How does a small binder get a grip on a surface crowded with arginines? Their side chains are long, flexible and comfortable in water, so covering them has a cost that new interactions must repay. That is the problem posed by this site on a bacterial helix-turn-helix transcriptional regulator, where arginines share helices, strands and loops with other polar residues and a few nonpolar ones.

The target sequence: MKSNISGCSVEEAMRLLGGRWRLLIASYLIDGPRRFNDLRRDMPGISQRSLTLDLRALEEAGLVKRTVYPTAPVKVEYELTPDGERLKPVVEVMKEFGLWVKGKAPD

The starting binder, a nanobody (VHH): QVQLVESGGGLVQAGGSLRLSCAASGFTVSEAENYWYRQAPGKEREWVAAILEGGLSIEYADSVKGRFTISRDNAKNTVYLQMNSLKPEDTAVYYCYVDGDGKYWGQGTQVTVSA

Here is the predicted structure of the unmutated complex.
Amino acid sequence: MKSNISGCSVEEAMRLLGGRWRLLIASYLIDGPRRFNDLRRDMPGISQRSLTLDLRALEEAGLVKRTVYPTAPVKVEYELTPDGERLKPVVEVMKEFGLWVKGKAPD
Amino acid sequence: QVQLVESGGGLVQAGGSLRLSCAASGFTVSEAENYWYRQAPGKEREWVAAILEGGLSIEYADSVKGRFTISRDNAKNTVYLQMNSLKPEDTAVYYCYVDGDGKYWGQGTQVTVSA
Repeated sequence: MKSNISGCSVEEAMRLLGGRWRLLIASYLIDGPRRFNDLRRDMPGISQRSLTLDLRALEEAGLVKRTVYPTAPVKVEYELTPDGERLKPVVEVMKEFGLWVKGKAPD
Repeated sequence: QVQLVESGGGLVQAGGSLRLSCAASGFTVSEAENYWYRQAPGKEREWVAAILEGGLSIEYADSVKGRFTISRDNAKNTVYLQMNSLKPEDTAVYYCYVDGDGKYWGQGTQVTVSA
């Protein structure tokens, strides 16, 4: 599909990571695979629909993979792909900025 | 206290249909992963169907694909299993299972399919 965006690399990144939740989801996946309900509980305010749609978008972008383990009971986990590991430094910089923001309004 | 109560089982002839219900209390079904399992006499309990990812993702065991449909009604806090084209091989105790705050099993409902 053709895009009429500005060609700015920040804008290109935001096409992939847009919305409130996608980068936050990635941040929770940095330390390994997580189940859907674990992610949902860690992000108060996210609806299950929003989490599902954002996980689907990350999966379609090749940044997250979803694995179904045919165990008893069935288990579904999400984790960063090798391409998704590129999000680690992005999360780190965002986290540093967030700490600066929190310093303006102490805990 | 979490409770799961299955109902809707019974005796049915091959080719028939049944709808199982799993009424939940003590948690919200839309905030949990919802499953059906079954166990035939002398066999291991096996997974049948699941509603995952807030209801947008539904998975079935190969043996029931195309014949069974899992669904839920959030207003009634109930999970369903619609079983069509039943075969004698489907005879089992059917259990609902939820994985949310904790892991909880229902008591089971008997389904018997006669030839």

Numbering runs sequentially along each chain and follows no antibody scheme. Every complex here is a model, and every binding outcome is a prediction drawn from such models, not a measurement. Each round edits the incumbent, the best design so far, within its binding loops, CDR1, CDR2 and CDR3.

Q: What does Gly100Tyr in CDR3 do in round 1?

A: It is predicted to be neutral. A flexible glycine becomes a large aromatic residue, but neither this variant nor the starting design can be placed reliably on the target, so there are no contacts to compare. The start remains the incumbent.

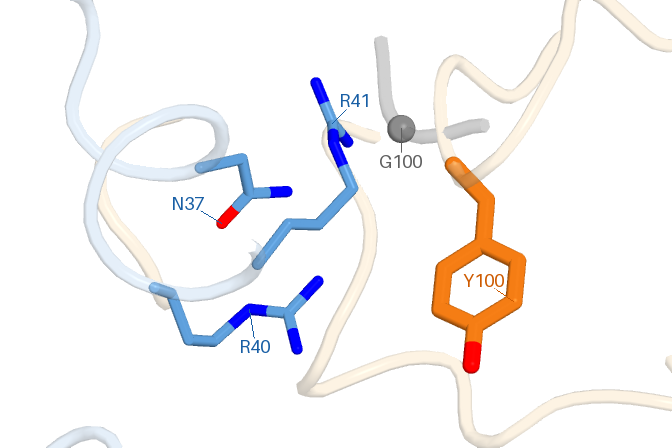
Gly100Tyr near target Asn37, Arg40 and Arg41, with the old side chain gray, the new one orange and target residues blue. In every panel, a dashed line is a polar contact in that particular model; the text follows the consensus of the predictions, so the two can differ.

Q: Round 2 pairs Leu56Val in CDR2 with Asp99Ser in CDR3. What follows?

A: Computed binding goes down. One edit shortens a nonpolar side chain and the other removes a negative charge. Their effects cannot be separated, and the binding geometry is still uncertain.

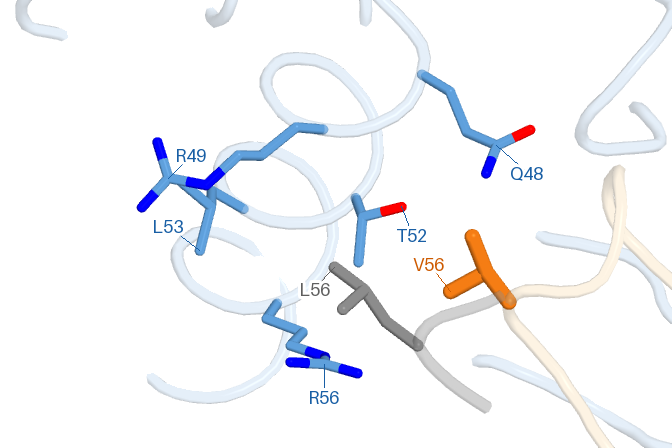
Leu56Val near target Gln48, Arg49, Thr52, Leu53 and Arg56.

Q: How does Glu53Gln in CDR2 fare in round 3?

A: The predicted effect is negative. Glutamine keeps roughly the shape of glutamate without its charge, which suggests that the acid is useful, though no dependable contacts show how.

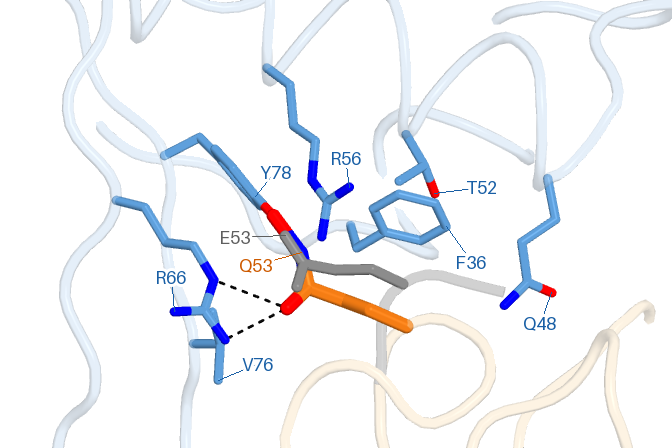
Glu53Gln among target residues including Phe36, Arg66 and Tyr78.

Q: And Glu53His, at the same position, in round 4?

A: The modelled interaction gets weaker, again without a settled placement. An amide and a mostly uncharged ring both fall short of glutamate, consistent with a preference for negative charge here. The binder keeps Glu53.

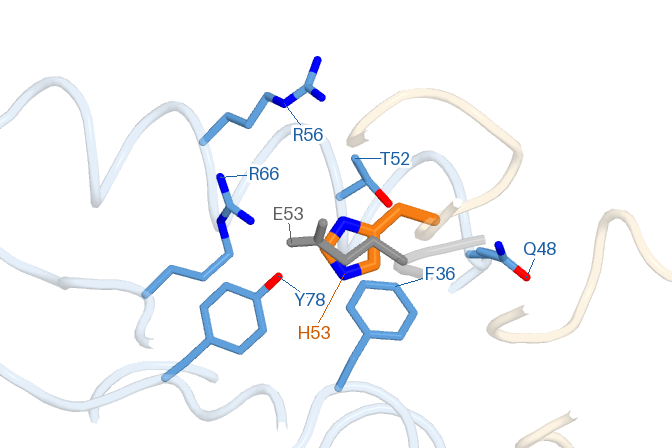
Glu53His among target residues including Phe36, Gln48, Arg66 and Tyr78.

Q: What comes of Tyr97Asn and Gly100Arg, both in CDR3, in round 5?

A: Computed binding stays about level. The loop loses an aromatic ring and gains a positive charge, yet finds no well-defined fit. Neither edit is kept.

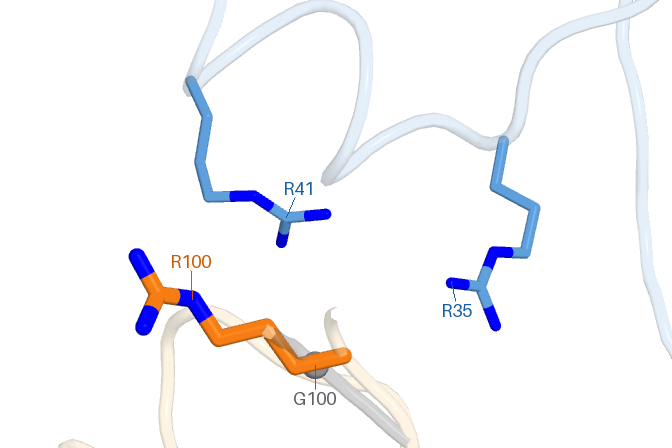
Gly100Arg near target Arg35 and Arg41, with the old binder overlaid on the new pose.

Q: Round 6 combines Gly55Glu in CDR2 with Lys103Glu in CDR3. What happens?

A: The pair is predicted to be deleterious. There are no trustworthy contacts to explain this, but simply making the binder more negative seems insufficient, even opposite so many arginines.

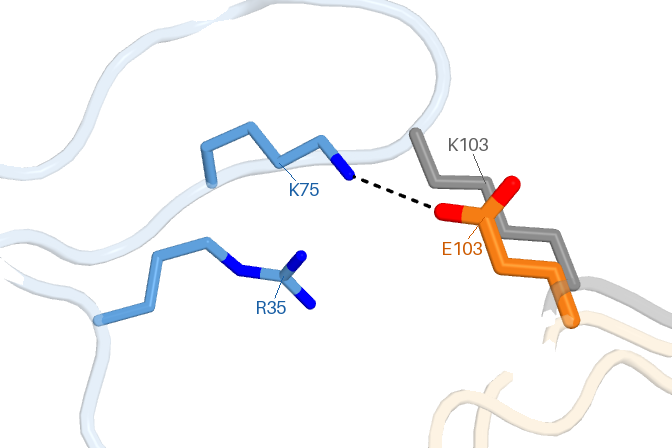
Lys103Glu near target Arg35 and Lys75.

Q: What about Gly54Lys in CDR2, in round 7?

A: Computed binding drops, leaving the start as the incumbent. Lysine adds bulk and positive charge while restricting the backbone. With the complex still ill-defined, any of these could be responsible.

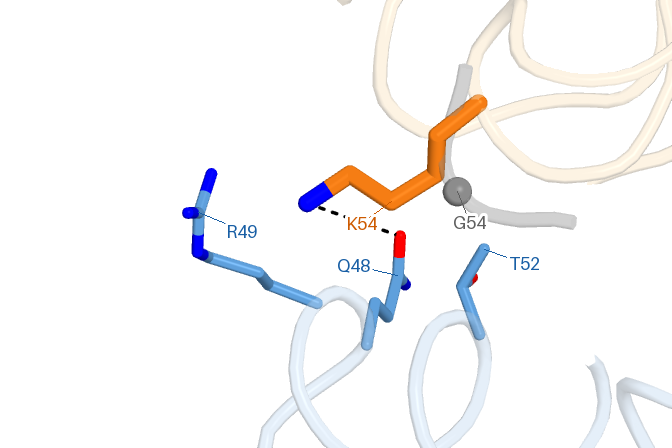
Gly54Lys near target Gln48, Arg49 and Thr52.

Q: Round 8 makes Ser57Thr in CDR2. What is the effect?

A: It is predicted to be beneficial, and the variant becomes the incumbent. The nanobody now takes a well-defined position on the target. Its Thr57 hydrogen-bonds to target Arg66 and rests against target Val76. Threonine keeps serine's hydroxyl and adds a methyl group, which plausibly suits a spot where charged and nonpolar side chains sit together.

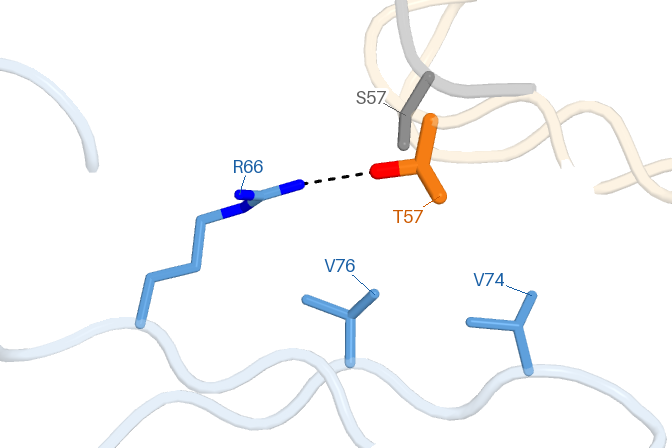
Ser57Thr near target Arg66, Val74 and Val76, with the old binder overlaid on the new pose.

Q: How do Asp99Glu and Gly100Tyr, neighbours in CDR3, fare in round 9?

A: The modelled interaction gets stronger, and both edits join Thr57 in the incumbent. Previously, binder Asp99 formed a salt bridge with target Arg41 and a backbone hydrogen bond to target Asn37, while the backbone of binder Gly100 bonded to that same arginine.

Now the longer Glu99 pairs with target Arg35. Tyr100 makes backbone hydrogen bonds to target Asn37 and Arg40 and lies against the latter, as aromatic residues often do with arginine. Gly100Tyr alone changed little in round 1, but that design lacked Thr57, so the credit here belongs to the pair.

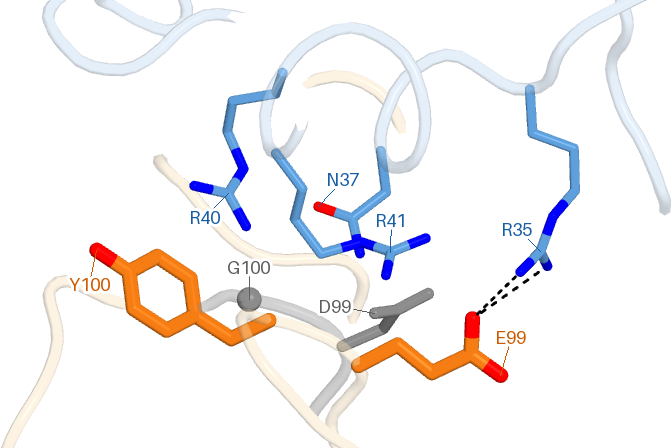
Asp99Glu and Gly100Tyr near target Arg35, Asn37, Arg40 and Arg41.

Q: Round 10 returns to serine with Thr57Ser. What changes?

A: Computed binding falls sharply. Threonine's hydrogen bond to target Arg66 and its packing against target Val74 and Val76 give way to glancing contact. New hydrogen bonds from binder Glu31, Glu33 and Tyr35 do not compensate. Since serine also has a hydroxyl, the methyl group probably both supplies packing and helps aim the hydrogen bond. Thr57 stays.

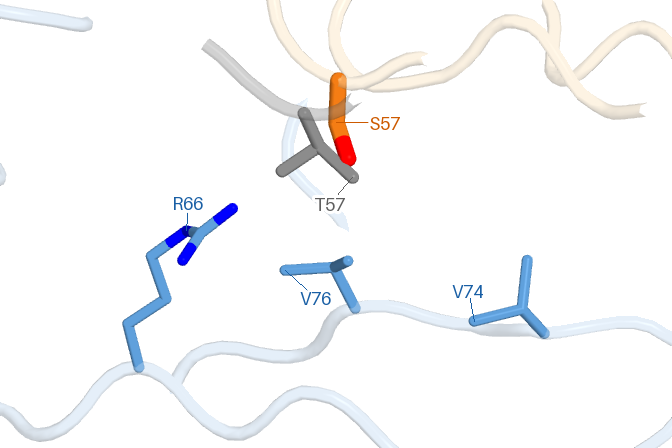
Thr57Ser near target Arg66, Val74 and Val76.

Q: What do Gly54Ser and Thr57Phe do together in CDR2, in round 11?

A: The predicted effect is strongly negative, and the binder no longer docks in a reliable way. Phenylalanine cannot reproduce threonine's hydrogen bond to target Arg66 and may be too large, but the serine replacing glycine beside target Gln48 could also contribute.

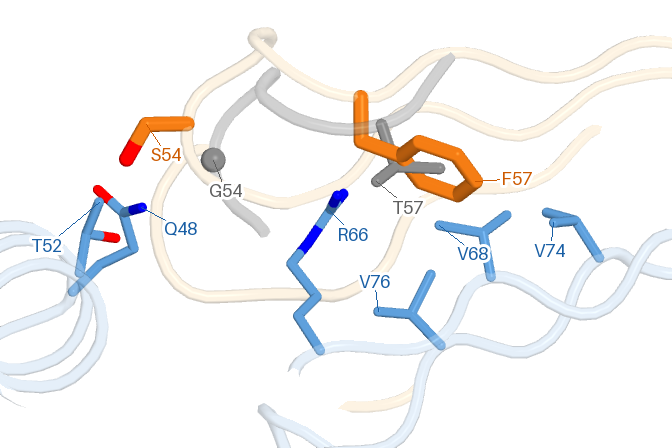
Gly54Ser and Thr57Phe near target Gln48, Arg66, Val74 and Val76, with the variant overlaid on the earlier pose.

Q: How does Gly54Leu fare on its own in round 12?

A: The modelled interaction gets much weaker. Glycine only grazes target Gln48, whereas leucine presses against target Gln48, Arg49 and Thr52. Elsewhere, however, binder Glu53 loses its backbone hydrogen bond to target Gln48, and binder Tyr100 loses its own to target Asn37. The added bulk may nudge the whole nanobody out of position.

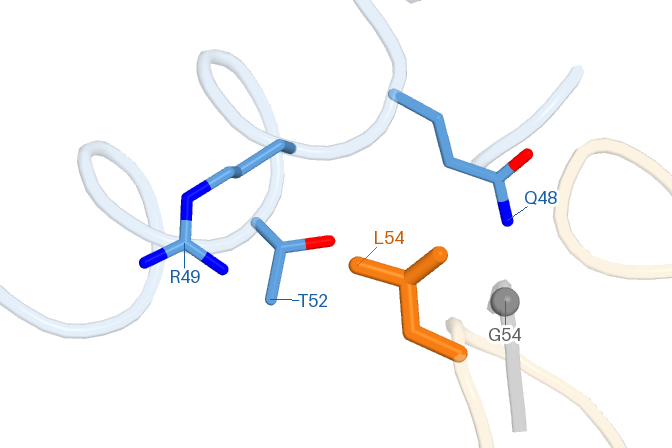
Gly54Leu near target Gln48, Arg49 and Thr52.

Q: Round 13 makes Glu59Gln in the binder's CDR2. What results?

A: It is predicted to be highly deleterious, and the placement becomes uncertain. In the incumbent, this glutamate simply sits against target Val74, which glutamine should also manage. The contacts do not explain so large a loss.

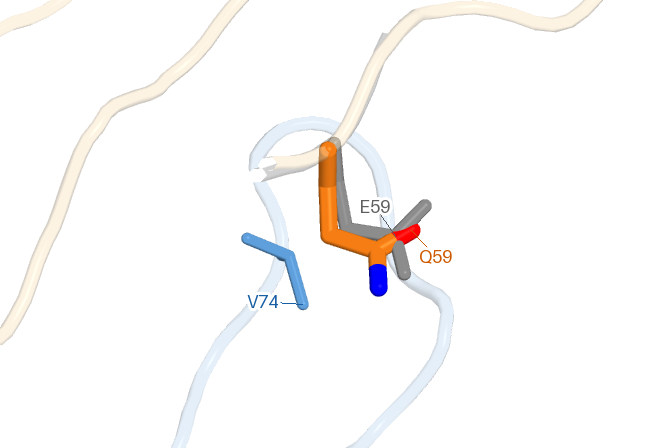
Binder Glu59Gln near target Val74.

Q: What about Glu99Ile with Asp101Glu, in CDR3, in round 14?

A: Computed binding goes down steeply, with no dependable geometry left. Isoleucine cannot form the salt bridge to target Arg35, while binder Asp101 was only brushing target Arg40 and Arg41. The lost bridge is a reasonable suspect, but this pair does not isolate it.

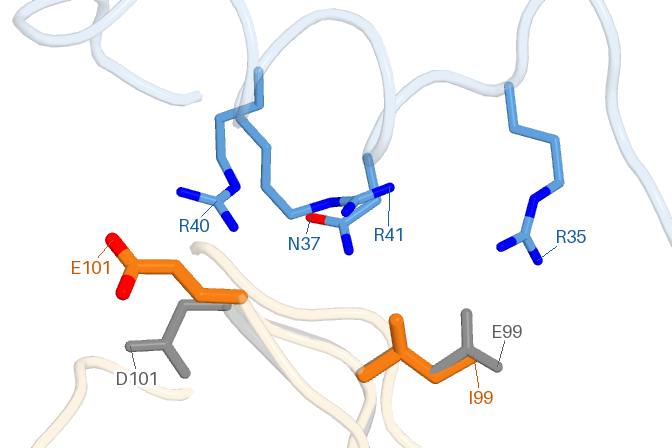
Glu99Ile and Asp101Glu near target Arg35, Asn37, Arg40 and Arg41, with the variant overlaid on the earlier pose.

Q: What does Tyr100Leu in CDR3 do in round 15?

A: It has a large negative predicted effect, and the complex loses its clear arrangement. Leucine has the same backbone groups with which tyrosine bonds to target Asn37 and Arg40, so the side chain seems to matter. A flat ring against target Arg40 may be what holds that backbone in place.

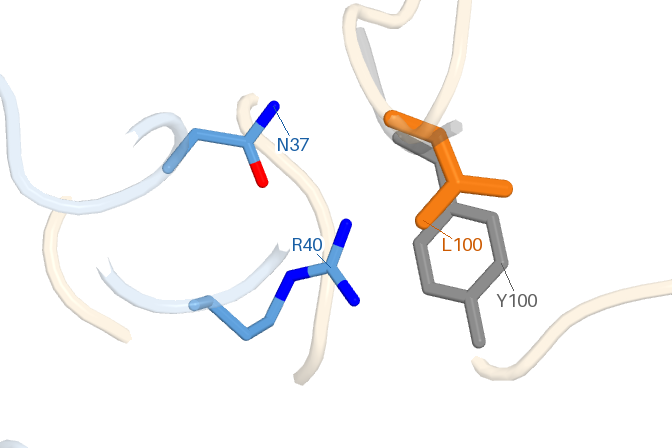
Tyr100Leu near target Asn37 and Arg40, with the variant overlaid on the earlier pose.

Q: Round 16 makes Glu31Gly in CDR1. What follows?

A: The edit is predicted to be neutral and is not carried forward. Glycine keeps the backbone hydrogen bond to target Arg40, but gives up glutamate's packing against target Gln48 and its bond to that residue's backbone. Binder Glu53 also loses its backbone bond to Gln48. These contacts appear dispensable, so their loss alone is unlikely to explain round 12.

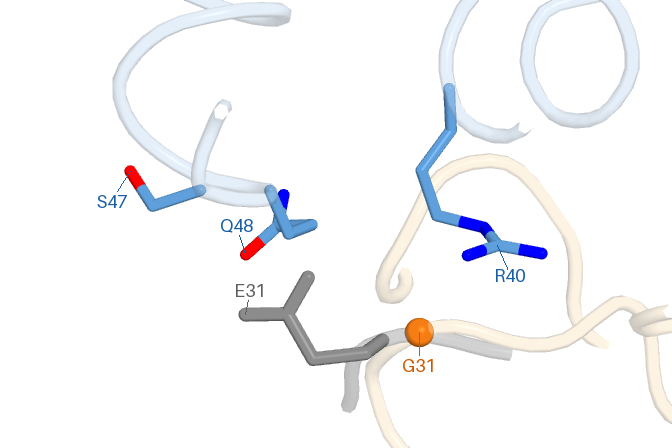
Glu31Gly near target Arg40, Ser47 and Gln48.

Q: How does Gly54Ile in CDR2 fare in round 17?

A: The modelled interaction weakens greatly, and no reliable placement remains. Isoleucine puts a branched side chain where glycine lay lightly against target Gln48. Every replacement tried here, alone or paired, has lowered computed binding, suggesting a need for glycine's small size or backbone freedom.

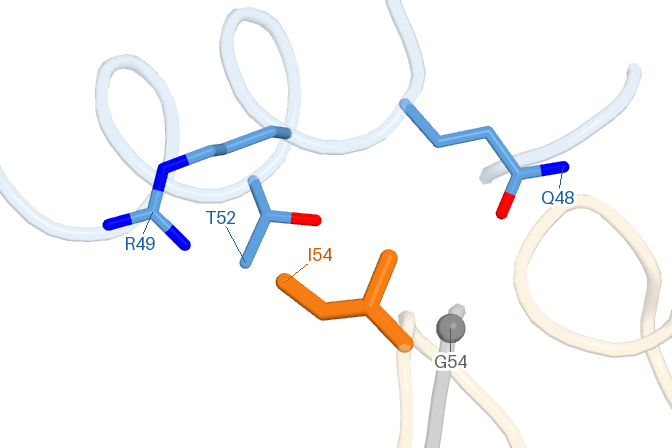
Gly54Ile near target Gln48, Arg49 and Thr52.

Q: What is the effect of Glu99Leu in CDR3, in round 18?

A: Computed binding goes down. Leucine still lies against target Arg35, but the salt bridge is gone. Fresh hydrogen bonds from CDR1 to target Asn37 and Arg41 do not make up the difference, so charge pairing seems worth more here than nonpolar contact. The round 9 design remains the incumbent.

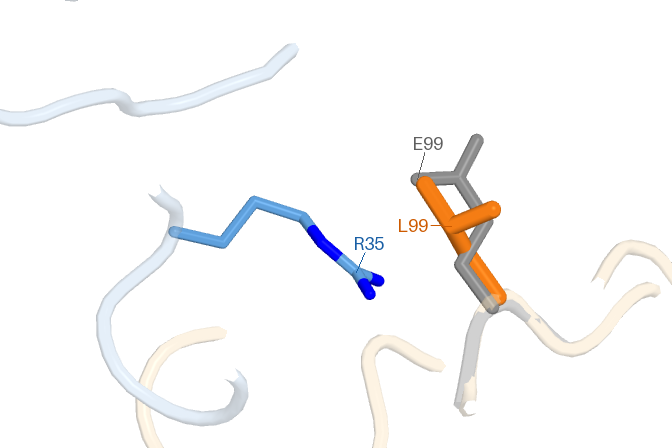
Glu99Leu near target Arg35, with the old binder overlaid on the new pose.

Q: Round 19 makes Leu56Arg in the binder's CDR2. What happens?

A: The predicted effect is strongly positive, and the variant becomes the incumbent. Leucine scarcely reached target Arg66 and Tyr78. The new arginine forms a salt bridge with target Glu59, hydrogen-bonds to target Tyr78, and lies along target Arg56 and Arg66. That brings like charges close, but arginines can stack their flat ends, especially with an acid nearby. The new interactions apparently outweigh the repulsion.

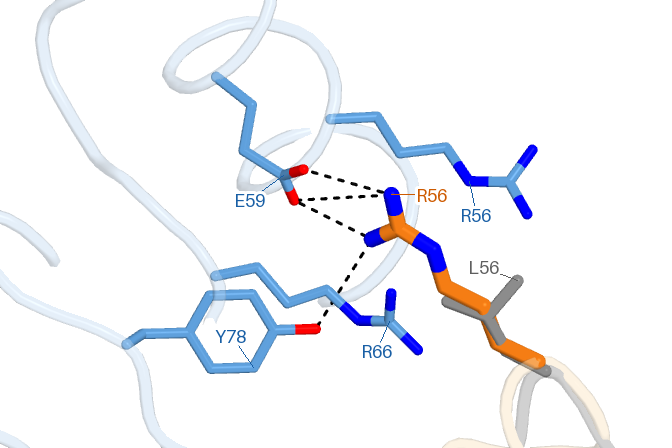
Binder Leu56Arg near target Arg56, Glu59, Arg66 and Tyr78.

The best design overall carries Leu56Arg, Ser57Thr, Asp99Glu and Gly100Tyr. Its modelled interface is well defined, and its predicted binding is far better than that of the start.

Its sequence: QVQLVESGGGLVQAGGSLRLSCAASGFTVSEAENYWYRQAPGKEREWVAAILEGGRTIEYADSVKGRFTISRDNAKNTVYLQMNSLKPEDTAVYYCYVEYDGKYWGQGTQVTVSA

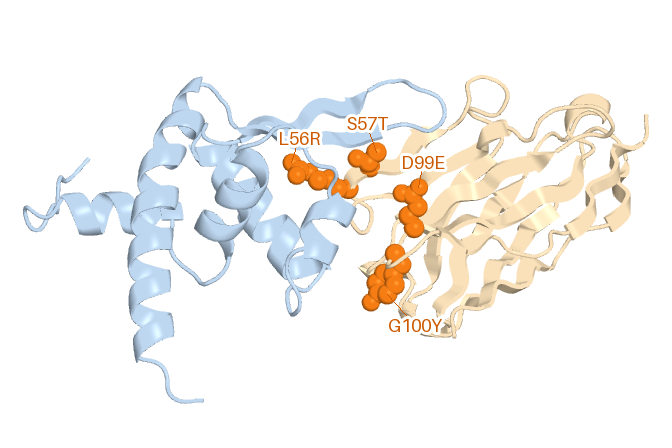
The whole final complex, with the target pale blue, the binder pale orange and side chains that differ from the start as orange spheres.

The predictions favor a binder that meets this target's arginines with precisely placed partners. In CDR2, that means threonine at 57, bonding to target Arg66 while touching the nearby valines, and arginine at 56, reaching target Glu59 and Tyr78. It also means glutamate at 53, which in the final model pairs with target Arg66 and bonds to target Tyr78. Glycine is preferred at binder position 54, as is glutamate at 59, the latter for unclear reasons.

In CDR3, the predictions favor glutamate at 99 for target Arg35 and an aromatic tyrosine at 100 for target Arg40. Binder Glu33 and Tyr35 also engage target Arg35, and framework Trp47 covers target Ala72, Pro73 and Val74, though no edit tests their importance. The side chain at binder position 31 appears optional. The models argue against adding bulk at 54, replacing the threonine at 57 or the ring at 100, and neutralizing the binder's acids at 53, 59 or 99. Where each charge sits seems to matter more than how negative the binder is overall.